# Designing an antibody against LppO

Our target is the putative lipoprotein LppO from Mycobacterium tuberculosis.

Target sequence, whose residues carry no prefix: CSAHSGPGSPPSAPSAPAAATVMVEGHTHTISGVVECRTSPAVRTATPSESGTQTTRVNAHDDSASVTLSLSDSTPPDVNGFGISLKIGSVDYQMPYQPVQSPTQVEATRQGKSYTLTGTGHAVIPGQTGMRELPFGVHVTCP

Starting antibody Fv, with heavy (H:) and light (L:) chains each numbered sequentially: VH: QVQLVQSGAEVKKPGASVKVSCKAFGYTFTDHVIHWVRQAPGQGLEWVGWIYPKNAKTNYAQKFQGRVTMTRDTSISTAYMELSRLRSDDTAVYYCARDNRYLYYLGIWGQGTMVTVSS VL: DIQMTQSPSSVSASVGDRVTIACRASESISFALNWYQQRPGKAPQLLIYAAKTLASGVPSRFSGSGSGTDFTLTINSLQPEDFATYYCQQYLFGSWTFGGGTKLEIK

The two are predicted to dock like this:
Amino acid sequence: CSAHSGPGSPPSAPSAPAAATVMVEGHTHTISGVVECRTSPAVRTATPSESGTQTTRVNAHDDSASVTLSLSDSTPPDVNGFGISLKIGSVDYQMPYQPVQSPTQVEATRQGKSYTLTGTGHAVIPGQTGMRELPFGVHVTCP
Amino acid sequence: QVQLVQSGAEVKKPGASVKVSCKAFGYTFTDHVIHWVRQAPGQGLEWVGWIYPKNAKTNYAQKFQGRVTMTRDTSISTAYMELSRLRSDDTAVYYCARDNRYLYYLGIWGQGTMVTVSS
Amino acid sequence: DIQMTQSPSSVSASVGDRVTIACRASESISFALNWYQQRPGKAPQLLIYAAKTLASGVPSRFSGSGSGTDFTLTINSLQPEDFATYYCQQYLFGSWTFGGGTKLEIK
Repeated sequence: CSAHSGPGSPPSAPSAPAAATVMVEGHTHTISGVVECRTSPAVRTATPSESGTQTTRVNAHDDSASVTLSLSDSTPPDVNGFGISLKIGSVDYQMPYQPVQSPTQVEATRQGKSYTLTGTGHAVIPGQTGMRELPFGVHVTCP
Repeated sequence: QVQLVQSGAEVKKPGASVKVSCKAFGYTFTDHVIHWVRQAPGQGLEWVGWIYPKNAKTNYAQKFQGRVTMTRDTSISTAYMELSRLRSDDTAVYYCARDNRYLYYLGIWGQGTMVTVSS
Repeated sequence: DIQMTQSPSSVSASVGDRVTIACRASESISFALNWYQQRPGKAPQLLIYAAKTLASGVPSRFSGSGSGTDFTLTINSLQPEDFATYYCQQYLFGSWTFGGGTKLEIK
């Protein structure tokens, strides 16, 4: 056999790995669990109407945090809703969002398979009354 | 005192329409979504839809698309639900309920309006 | 649409008993689940929101747990006023959906 001439072709650059990172009140956590992204046709008759042609639902969680999102394929993405939780110390923060009546402004962007959400949300702490308005961010890359 | 007061009972024939009112007291009517939820006799709760009085945006359950219309009159703090082409299985108590502005639960409910559809 | 399945559909129990009611979502709803109590002839009343948080004025014998798809409502030391029908309800993705209800009857 001939000697090997040169190394084999380098593997193609890997695409960015699936990951989910959540921030609440400046505390950031990268979720160790599997990122699930499921895409289905947009439902025009929903209220608010789902824009674009497809809607992607994202789920990721571990012992410290969870992210559940619904996002359109429009540019920029519309946020149909989310539920975000993050444990900071011994305290669980739960931040729900629906776009219609919330005074909160949420901004979403997409680049490739990655989504970035930022804004302020209203969080509740189980076992306590009331709510807190807190800055948040989510960065997710789908598989 | 925050409360929602609904219009009185209605008896209708199949094919007719009904319009139920829900008058709000004790809070800023335009700040909160109003939901409509119905309950057939002996049955569970069924979400019909919501209206946001600030801008009149609505969301209807798919089952009611094309038959329900939700409106409001902000000058008298009143929400309305109209259901058309009534059938006997539309017989139910219809509740209005106020959404929490931030946390998405129904904390304040009207007393309910019985709508009976019979020939 | 997200479907909510409640079990059992009814339960018979005595004052002082511990009762557990289950609610399952057809897909993950995170913590976006509320519980309501409806006494006979009355409008529903909010009991628990965000899966685990008791509404104002709700006795501590009530508790909620779960996230994702599986949720439970627990009543410790059942009282006479607790005989009612209980409904779970989700709101995460635009449409709101109630479970079929669980009727709690006195034994």

Every structure and binding outcome we discuss is computed, not measured.

## 1. H:Tyr104Thr/L:Ser28Gln

Per the model, H:Tyr104Thr/L:Ser28Gln probably impairs recognition of the target. H:Tyr104 lies against Pro96, Tyr97, Gln98 and Gln101 and hydrogen-bonds to the Gln98 backbone. The shorter threonine keeps only Pro96, and L:Gln28 leaning on Asn59 apparently cannot compensate. The starting design remains the running best.

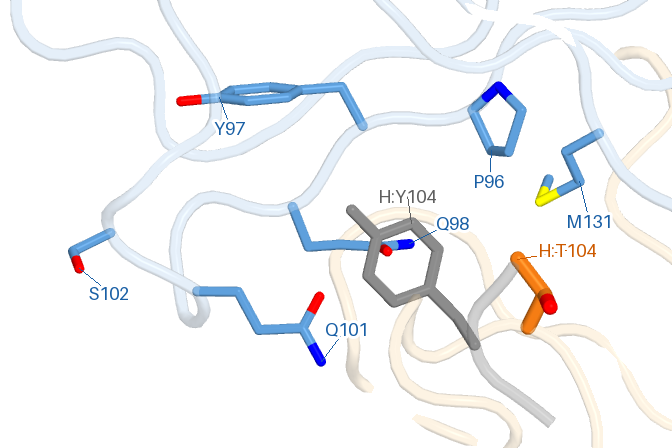
H:Tyr104Thr, with the old side chain gray, the new one orange and target residues including Pro96, Tyr97 and Gln98 blue. In every panel, a dashed line is a polar contact in that particular model; only those that persist from model to model count as bonds in the text.

## 2. H:Asn59Leu/L:Gly94Ile

Put simply, H:Asn59Leu/L:Gly94Ile is predicted to make this binder stick less tightly. Leucine keeps Thr47 and adds Ala46, while isoleucine reaches Glu50. However, the L:Glu27 salt bridge to Arg38 and the H:Asp99 hydrogen bond to Gln101 disappear, so the added bulk may shift the binder unhelpfully.

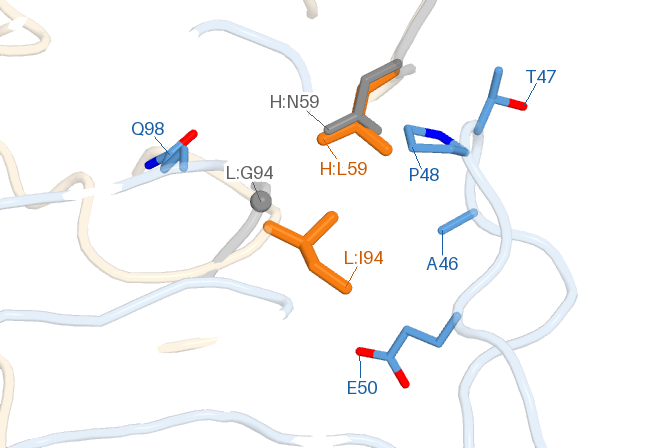
H:Asn59Leu/L:Gly94Ile beside target Ala46, Thr47 and Glu50.

## 3. L:Lys52Asn/L:Phe93Ser

The L:Lys52Asn/L:Phe93Ser variant is expected to bind far less strongly. L:Phe93 covers Arg57, Thr68, Leu69, Ser70 and Gly81, a patch that serine abandons. L:Asn52 rests against Pro126. Losing the ring is the likelier cause, although this trial cannot separate the substitutions.

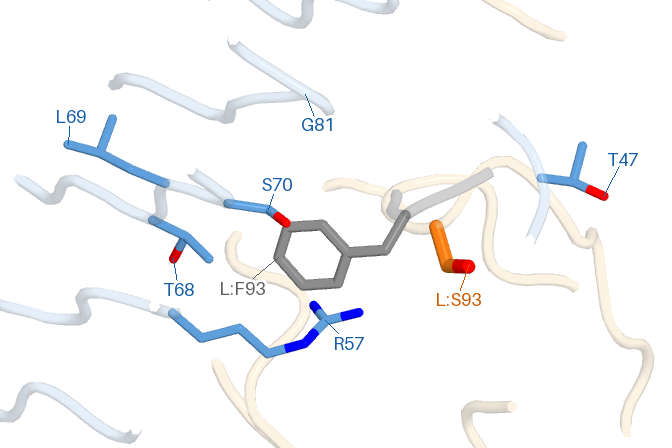
L:Phe93Ser with target Arg57, Thr68, Leu69, Ser70 and Gly81.

## 4. L:Ser30Asn/L:Ala55His

For L:Ser30Asn/L:Ala55His, the model's call is better binding. Where serine only grazes the target, the longer asparagine hydrogen-bonds to Ser66, Thr68 and the Gly83 backbone. An amide both donates and accepts, which plausibly suits this polar patch. Neither L:Ala55 nor L:His55 makes steady contact, though an indirect contribution is possible. We carry both substitutions forward.

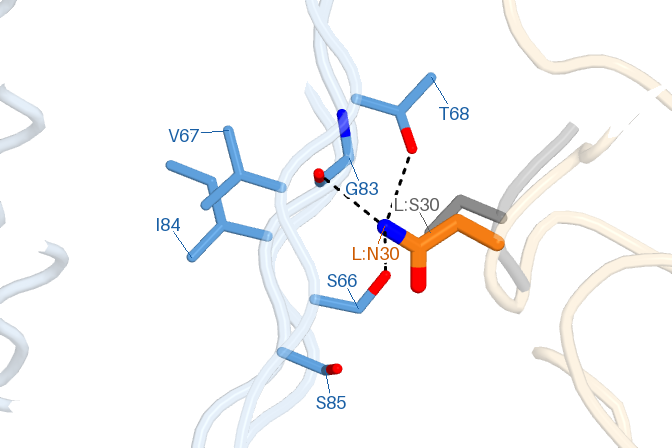
L:Ser30Asn among target Ser66, Thr68 and Gly83.

## 5. H:His32Asn/L:Leu92Tyr

The predicted effect of H:His32Asn/L:Leu92Tyr on binding is essentially null. Tyrosine keeps leucine's contact with Thr68 and adds a hydrogen bond, but L:Asn30 loses its own bond to that residue, perhaps an even trade. H:Asn32 merely brushes Gln101. The running best stands.

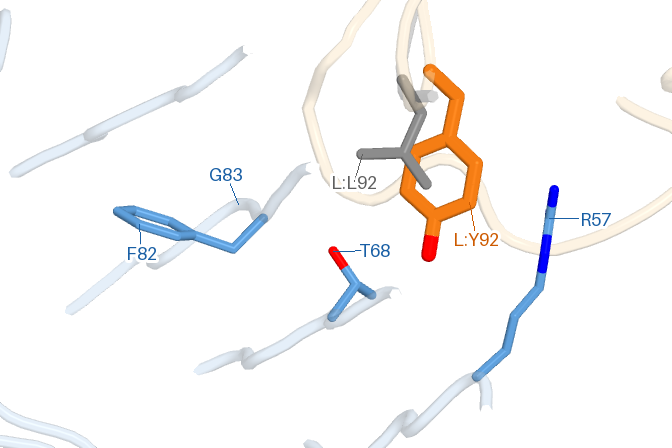
L:Leu92Tyr near target Thr68 and Phe82.

## 6. H:Trp50Ser/H:Tyr104Ser/L:Tyr49Thr

Per the model, H:Trp50Ser/H:Tyr104Ser/L:Tyr49Thr probably weakens recognition. Each substitution exchanges an aromatic ring for a small polar group. H:Ser50 loses Val100, L:Thr49 scarcely reaches Val124, and H:Ser104 hydrogen-bonds to Gln98 without covering Pro96 and Tyr97. Lost surface contact seems responsible, but we cannot apportion it.

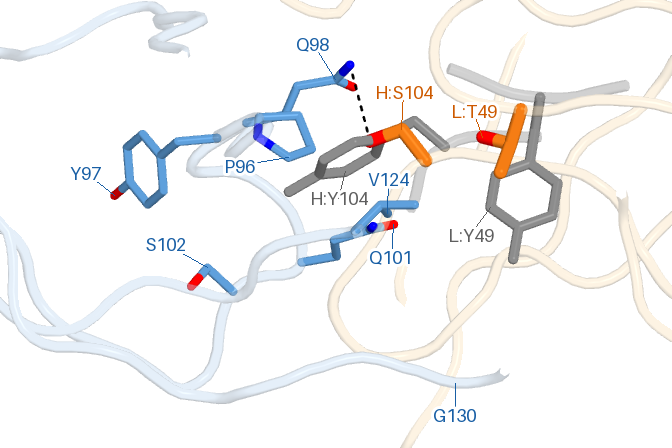
H:Tyr104Ser/L:Tyr49Thr with target Pro96, Tyr97, Gln98 and Val124.

## 7. H:Asp99Ala/H:Arg101Pro/L:Trp96Tyr

Put simply, H:Asp99Ala/H:Arg101Pro/L:Trp96Tyr makes the modelled binder stick slightly more tightly. Alanine gives up a hydrogen bond to Gln101, while the other two positions touch the target only lightly, before and after. The contacts don't explain the gain, though proline might stiffen the loop. All three join the running best.

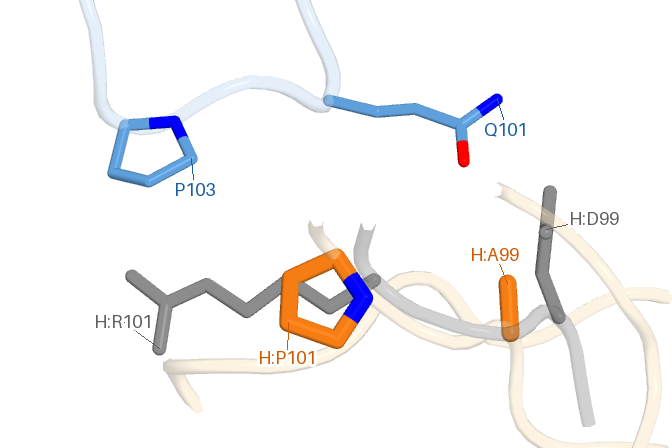
H:Asp99Ala/H:Arg101Pro beside target Gln101 and Pro103.

## 8. L:Leu33Val/L:Ser95Lys

The L:Leu33Val/L:Ser95Lys variant is predicted to bind about as strongly as the running best. L:Ser95 only skims Thr47 and Pro48, and lysine finds no lasting partner. Neither L:Leu33 nor L:Val33 engages the target, so little seems at stake. We leave this pair behind.

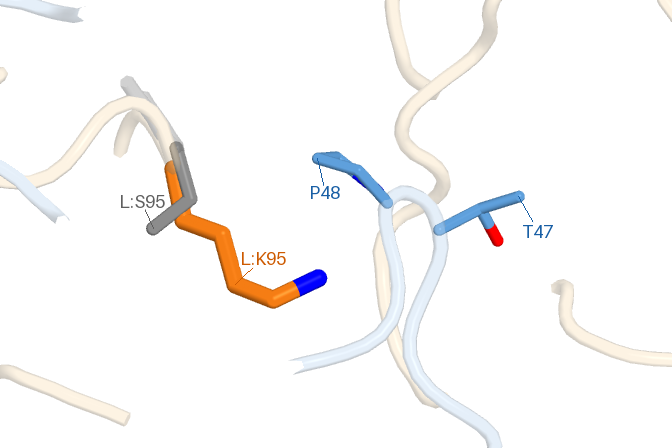
L:Ser95Lys near target Thr47 and Pro48.

## 9. H:Tyr104Lys/L:Phe93Ser

For H:Tyr104Lys/L:Phe93Ser, the computed call is far worse. Lysine hydrogen-bonds to Ser102 and the Gln101 backbone but lets go of Pro96 and Tyr97. Serine again forfeits the close fit of L:Phe93, and L:Glu27 loses its bridge to Arg57. Both trials with L:Phe93Ser fall steeply, which implicates it without isolating it.

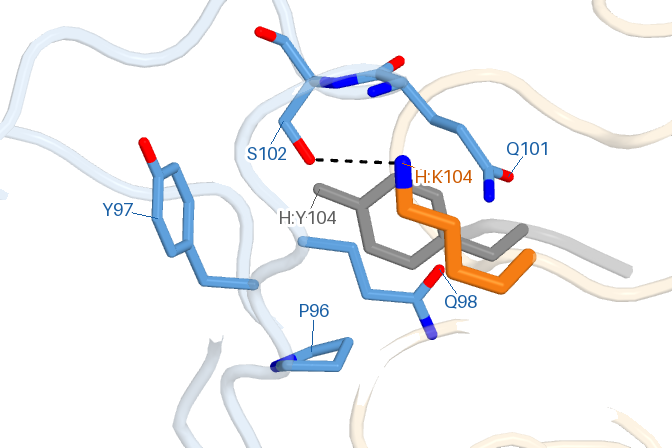
H:Tyr104Lys with target Pro96, Tyr97, Gln101 and Ser102.

## 10. H:Val33Ala/L:Leu33Val

The predicted effect of H:Val33Ala/L:Leu33Val on binding is slightly favorable. H:Ala33 still touches Gln101, which now also hydrogen-bonds to H:His35 and meets H:Trp50. Perhaps the smaller side chain lets this glutamine settle in. L:Val33 stays off the interface, though we cannot exclude a contribution. We keep both.

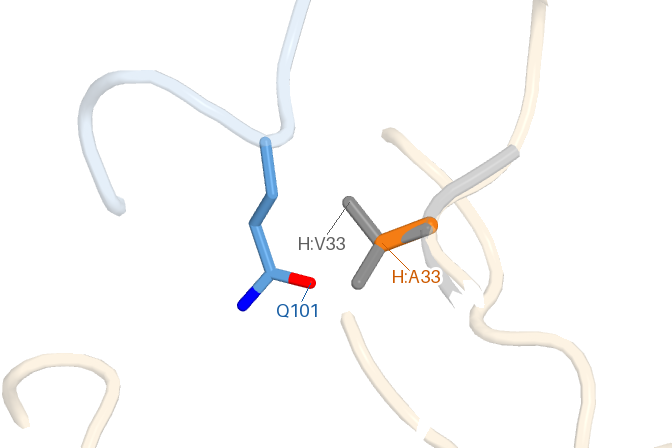
H:Val33Ala beside target Gln101.

## 11. H:Tyr102Asn/L:Phe31Ser

Per the model, H:Tyr102Asn/L:Phe31Ser probably impairs recognition severely. L:Phe31 spans two target strands, covering Gly83 to Ser85 and Gln94 to Pro96, whereas serine offers only hydrogen bonds to Ser85 and Gln94. H:Asn102 retains His122 and Met131 but loses Pro103. Small polar groups again seem poor replacements for broad rings.

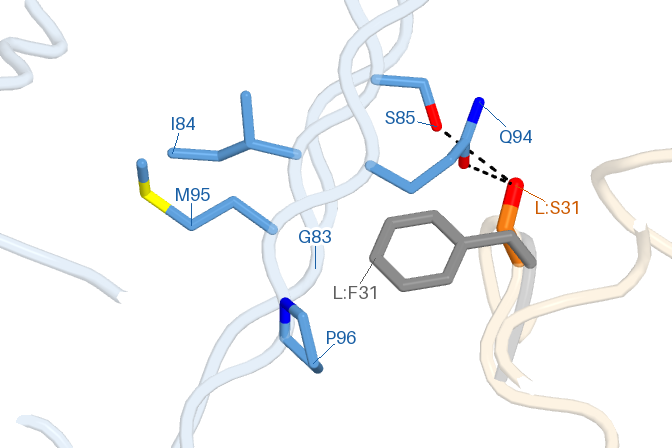
L:Phe31Ser with target Gly83 to Ser85 and Gln94 to Pro96.

## 12. H:Tyr104Gln/L:Gly94Asn

Put simply, H:Tyr104Gln/L:Gly94Asn is expected to loosen the binder's hold. Of the tyrosine's partners, glutamine keeps only Gln98. L:Asn94 reaches further than glycine, touching Pro48 and bonding to Gln98 and Gln101, yet H:Ala33, H:His35 and H:Trp50 all lose Gln101. The losses apparently dominate.

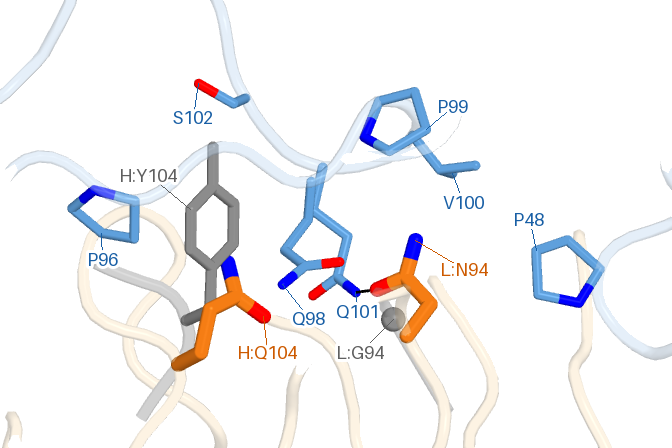
H:Tyr104Gln/L:Gly94Asn among target Pro48, Pro96, Gln98 and Gln101.

## 13. H:Leu103Tyr/L:His55Ala

The H:Leu103Tyr/L:His55Ala variant is predicted to bind less strongly. Local contacts don't explain this: tyrosine keeps leucine's partners Pro96, Val124 and Met131 and adds hydrogen bonds to the target backbone. Its bulk may disturb other residues, since H:His35 and H:Tyr52 lose Gln101. Alternatively, L:His55 may matter without steadily touching the target.

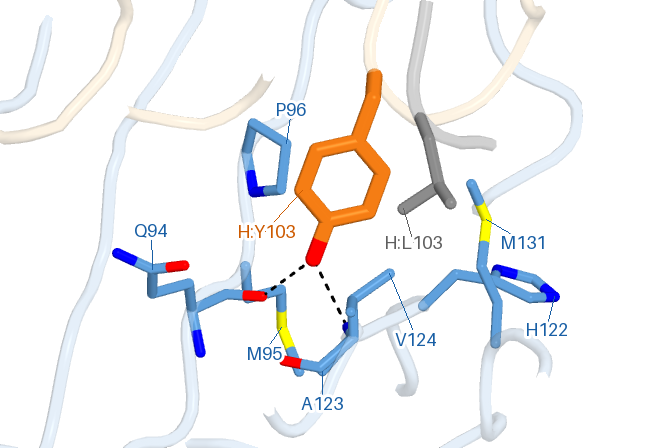
H:Leu103Tyr with target Gln94, Pro96, Val124 and Met131.

## 14. H:Ala33His/L:Tyr91Leu/L:Leu92Gln

For H:Ala33His/L:Tyr91Leu/L:Leu92Gln, the model's call is no real difference. L:Leu91 preserves the hydrogen bond to Gln98, which uses the binder's backbone and needs no ring. H:His33 bonds to the Val100 backbone and L:Gln92 to Thr68, perhaps offsetting H:Tyr52 losing Val100 and Gln101. The running best is unchanged.

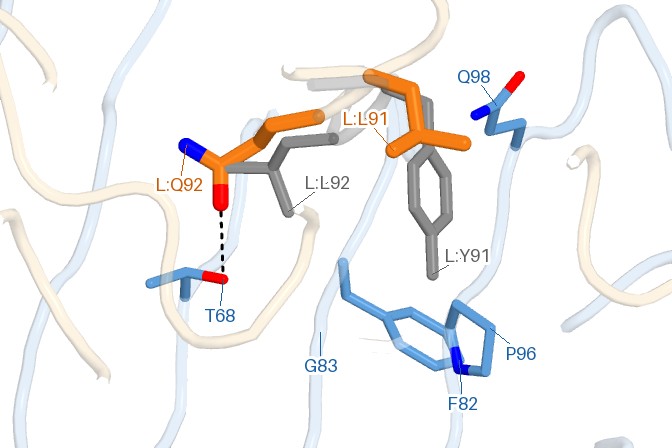
L:Tyr91Leu/L:Leu92Gln near target Thr68, Phe82 and Gln98.

## 15. H:Pro101Arg/L:Asn30Ser

The computed effect of H:Pro101Arg/L:Asn30Ser on binding is unfavorable. Both substitutions restore starting residues. Serine bonds to Ser66 but misses Thr68 and Gly83, while arginine trades a backbone hydrogen bond with Ser102 for contact with Pro103. This agrees with trials 4 and 7, without telling us which reversal costs more.

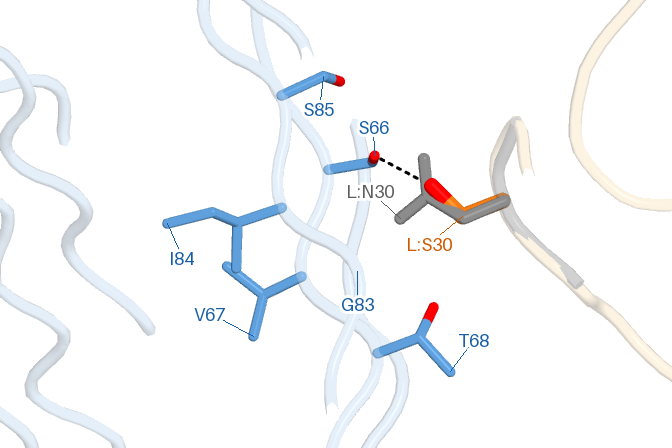
L:Asn30Ser among target Ser66, Thr68 and Gly83.

## 16. H:Tyr52Asn/L:Ala50Leu/L:Thr53Tyr

Per the model, H:Tyr52Asn/L:Ala50Leu/L:Thr53Tyr probably impairs recognition slightly. The larger light-chain residues add nonpolar contact around Pro96, Val124 and Pro126. However, H:Asn52 replaces ring contacts at Val100 and Gln101 with a bond to the Val100 backbone, and L:Lys52 approaches the like-charged Lys87. These costs may narrowly outweigh the gains.

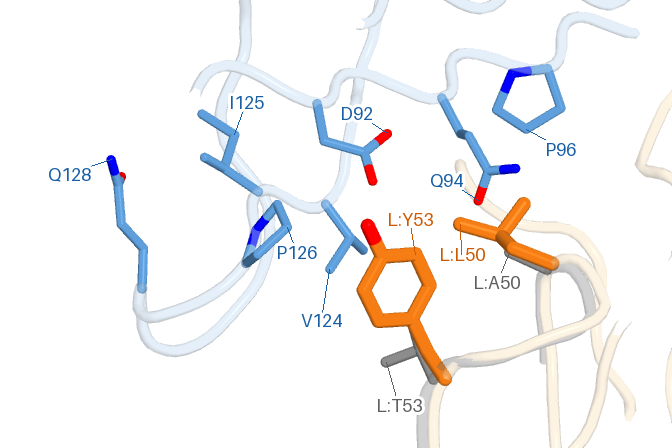
L:Ala50Leu/L:Thr53Tyr beside target Gln94, Pro96, Val124 and Pro126.

## 17. H:Tyr52Ile/H:Tyr104Val/L:Thr53Met

Put simply, H:Tyr52Ile/H:Tyr104Val/L:Thr53Met is predicted to make the binder stick less tightly. Isoleucine preserves contact with Val100 and Gln101, and methionine settles along Val124 to Pro126. Valine, though, retains only Gln98, suggesting that a small hydrophobic group cannot supply the reach and hydrogen bonding of H:Tyr104.

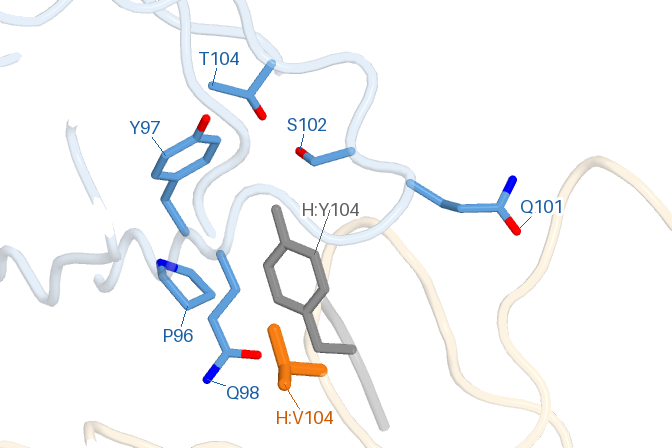
H:Tyr104Val with target Pro96, Tyr97, Gln98 and Gln101.

## 18. H:His35Tyr/L:Gly94Thr

The H:His35Tyr/L:Gly94Thr variant is expected to bind less strongly. Tyrosine keeps histidine's hydrogen bond to Gln101, and threonine gains Thr47 and Pro48. Meanwhile, L:Tyr96 loses Gln101 and L:Ser95 loses Thr47, so the larger residues may be displacing their neighbors. We keep neither.

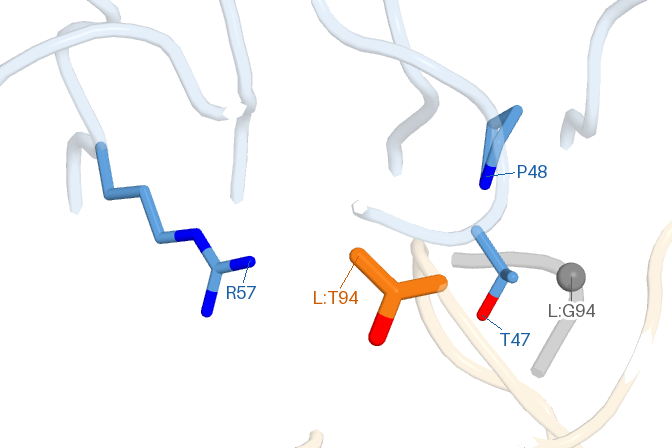
L:Gly94Thr near target Thr47 and Pro48, with the old binder laid onto the new pose.

## What the predictions favor

The overall best comes from trial 10 and is predicted to bind far better than the start. It carries H:Val33Ala/H:Asp99Ala/H:Arg101Pro and L:Ser30Asn/L:Leu33Val/L:Ala55His/L:Trp96Tyr.

Final sequence: VH: QVQLVQSGAEVKKPGASVKVSCKAFGYTFTDHAIHWVRQAPGQGLEWVGWIYPKNAKTNYAQKFQGRVTMTRDTSISTAYMELSRLRSDDTAVYYCARANPYLYYLGIWGQGTMVTVSS VL: DIQMTQSPSSVSASVGDRVTIACRASESINFAVNWYQQRPGKAPQLLIYAAKTLHSGVPSRFSGSGSGTDFTLTINSLQPEDFATYYCQQYLFGSYTFGGGTKLEIK

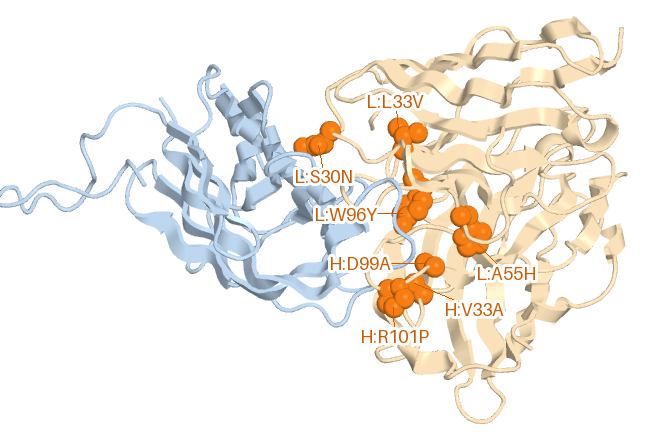
The final complex, with the target pale blue, the binder pale orange and side chains that differ from the start as orange spheres.

So what does LppO want? Because the substitutions come in groups, our answers for single positions are inferences. The predictions favor aromatic rings across its strands: H:Tyr104 over Pro96 to Gln98, L:Phe31 over Gly83 to Ser85 and Gln94 to Pro96, and L:Phe93 beside Arg57 and Ser70. H:Tyr102 and H:Leu103 extend that cover to Met131, while H:Trp50 and H:Tyr52 meet Val100 and Gln101.

Around these, the predictions favor well-placed polar groups: the L:Asn30 amide at Ser66, Thr68 and Gly83, and the L:Glu27 carboxylate at Arg38 and Arg57. Near Gln101, they mildly prefer compact H:Ala33, H:Ala99 and H:Pro101, with H:His35 and L:Tyr96 supplying hydrogen bonds.

They argue against trading the central rings for smaller or more flexible side chains, and against enlarging L:Gly94. They also warn against chasing a new contact that costs the binder established ones elsewhere.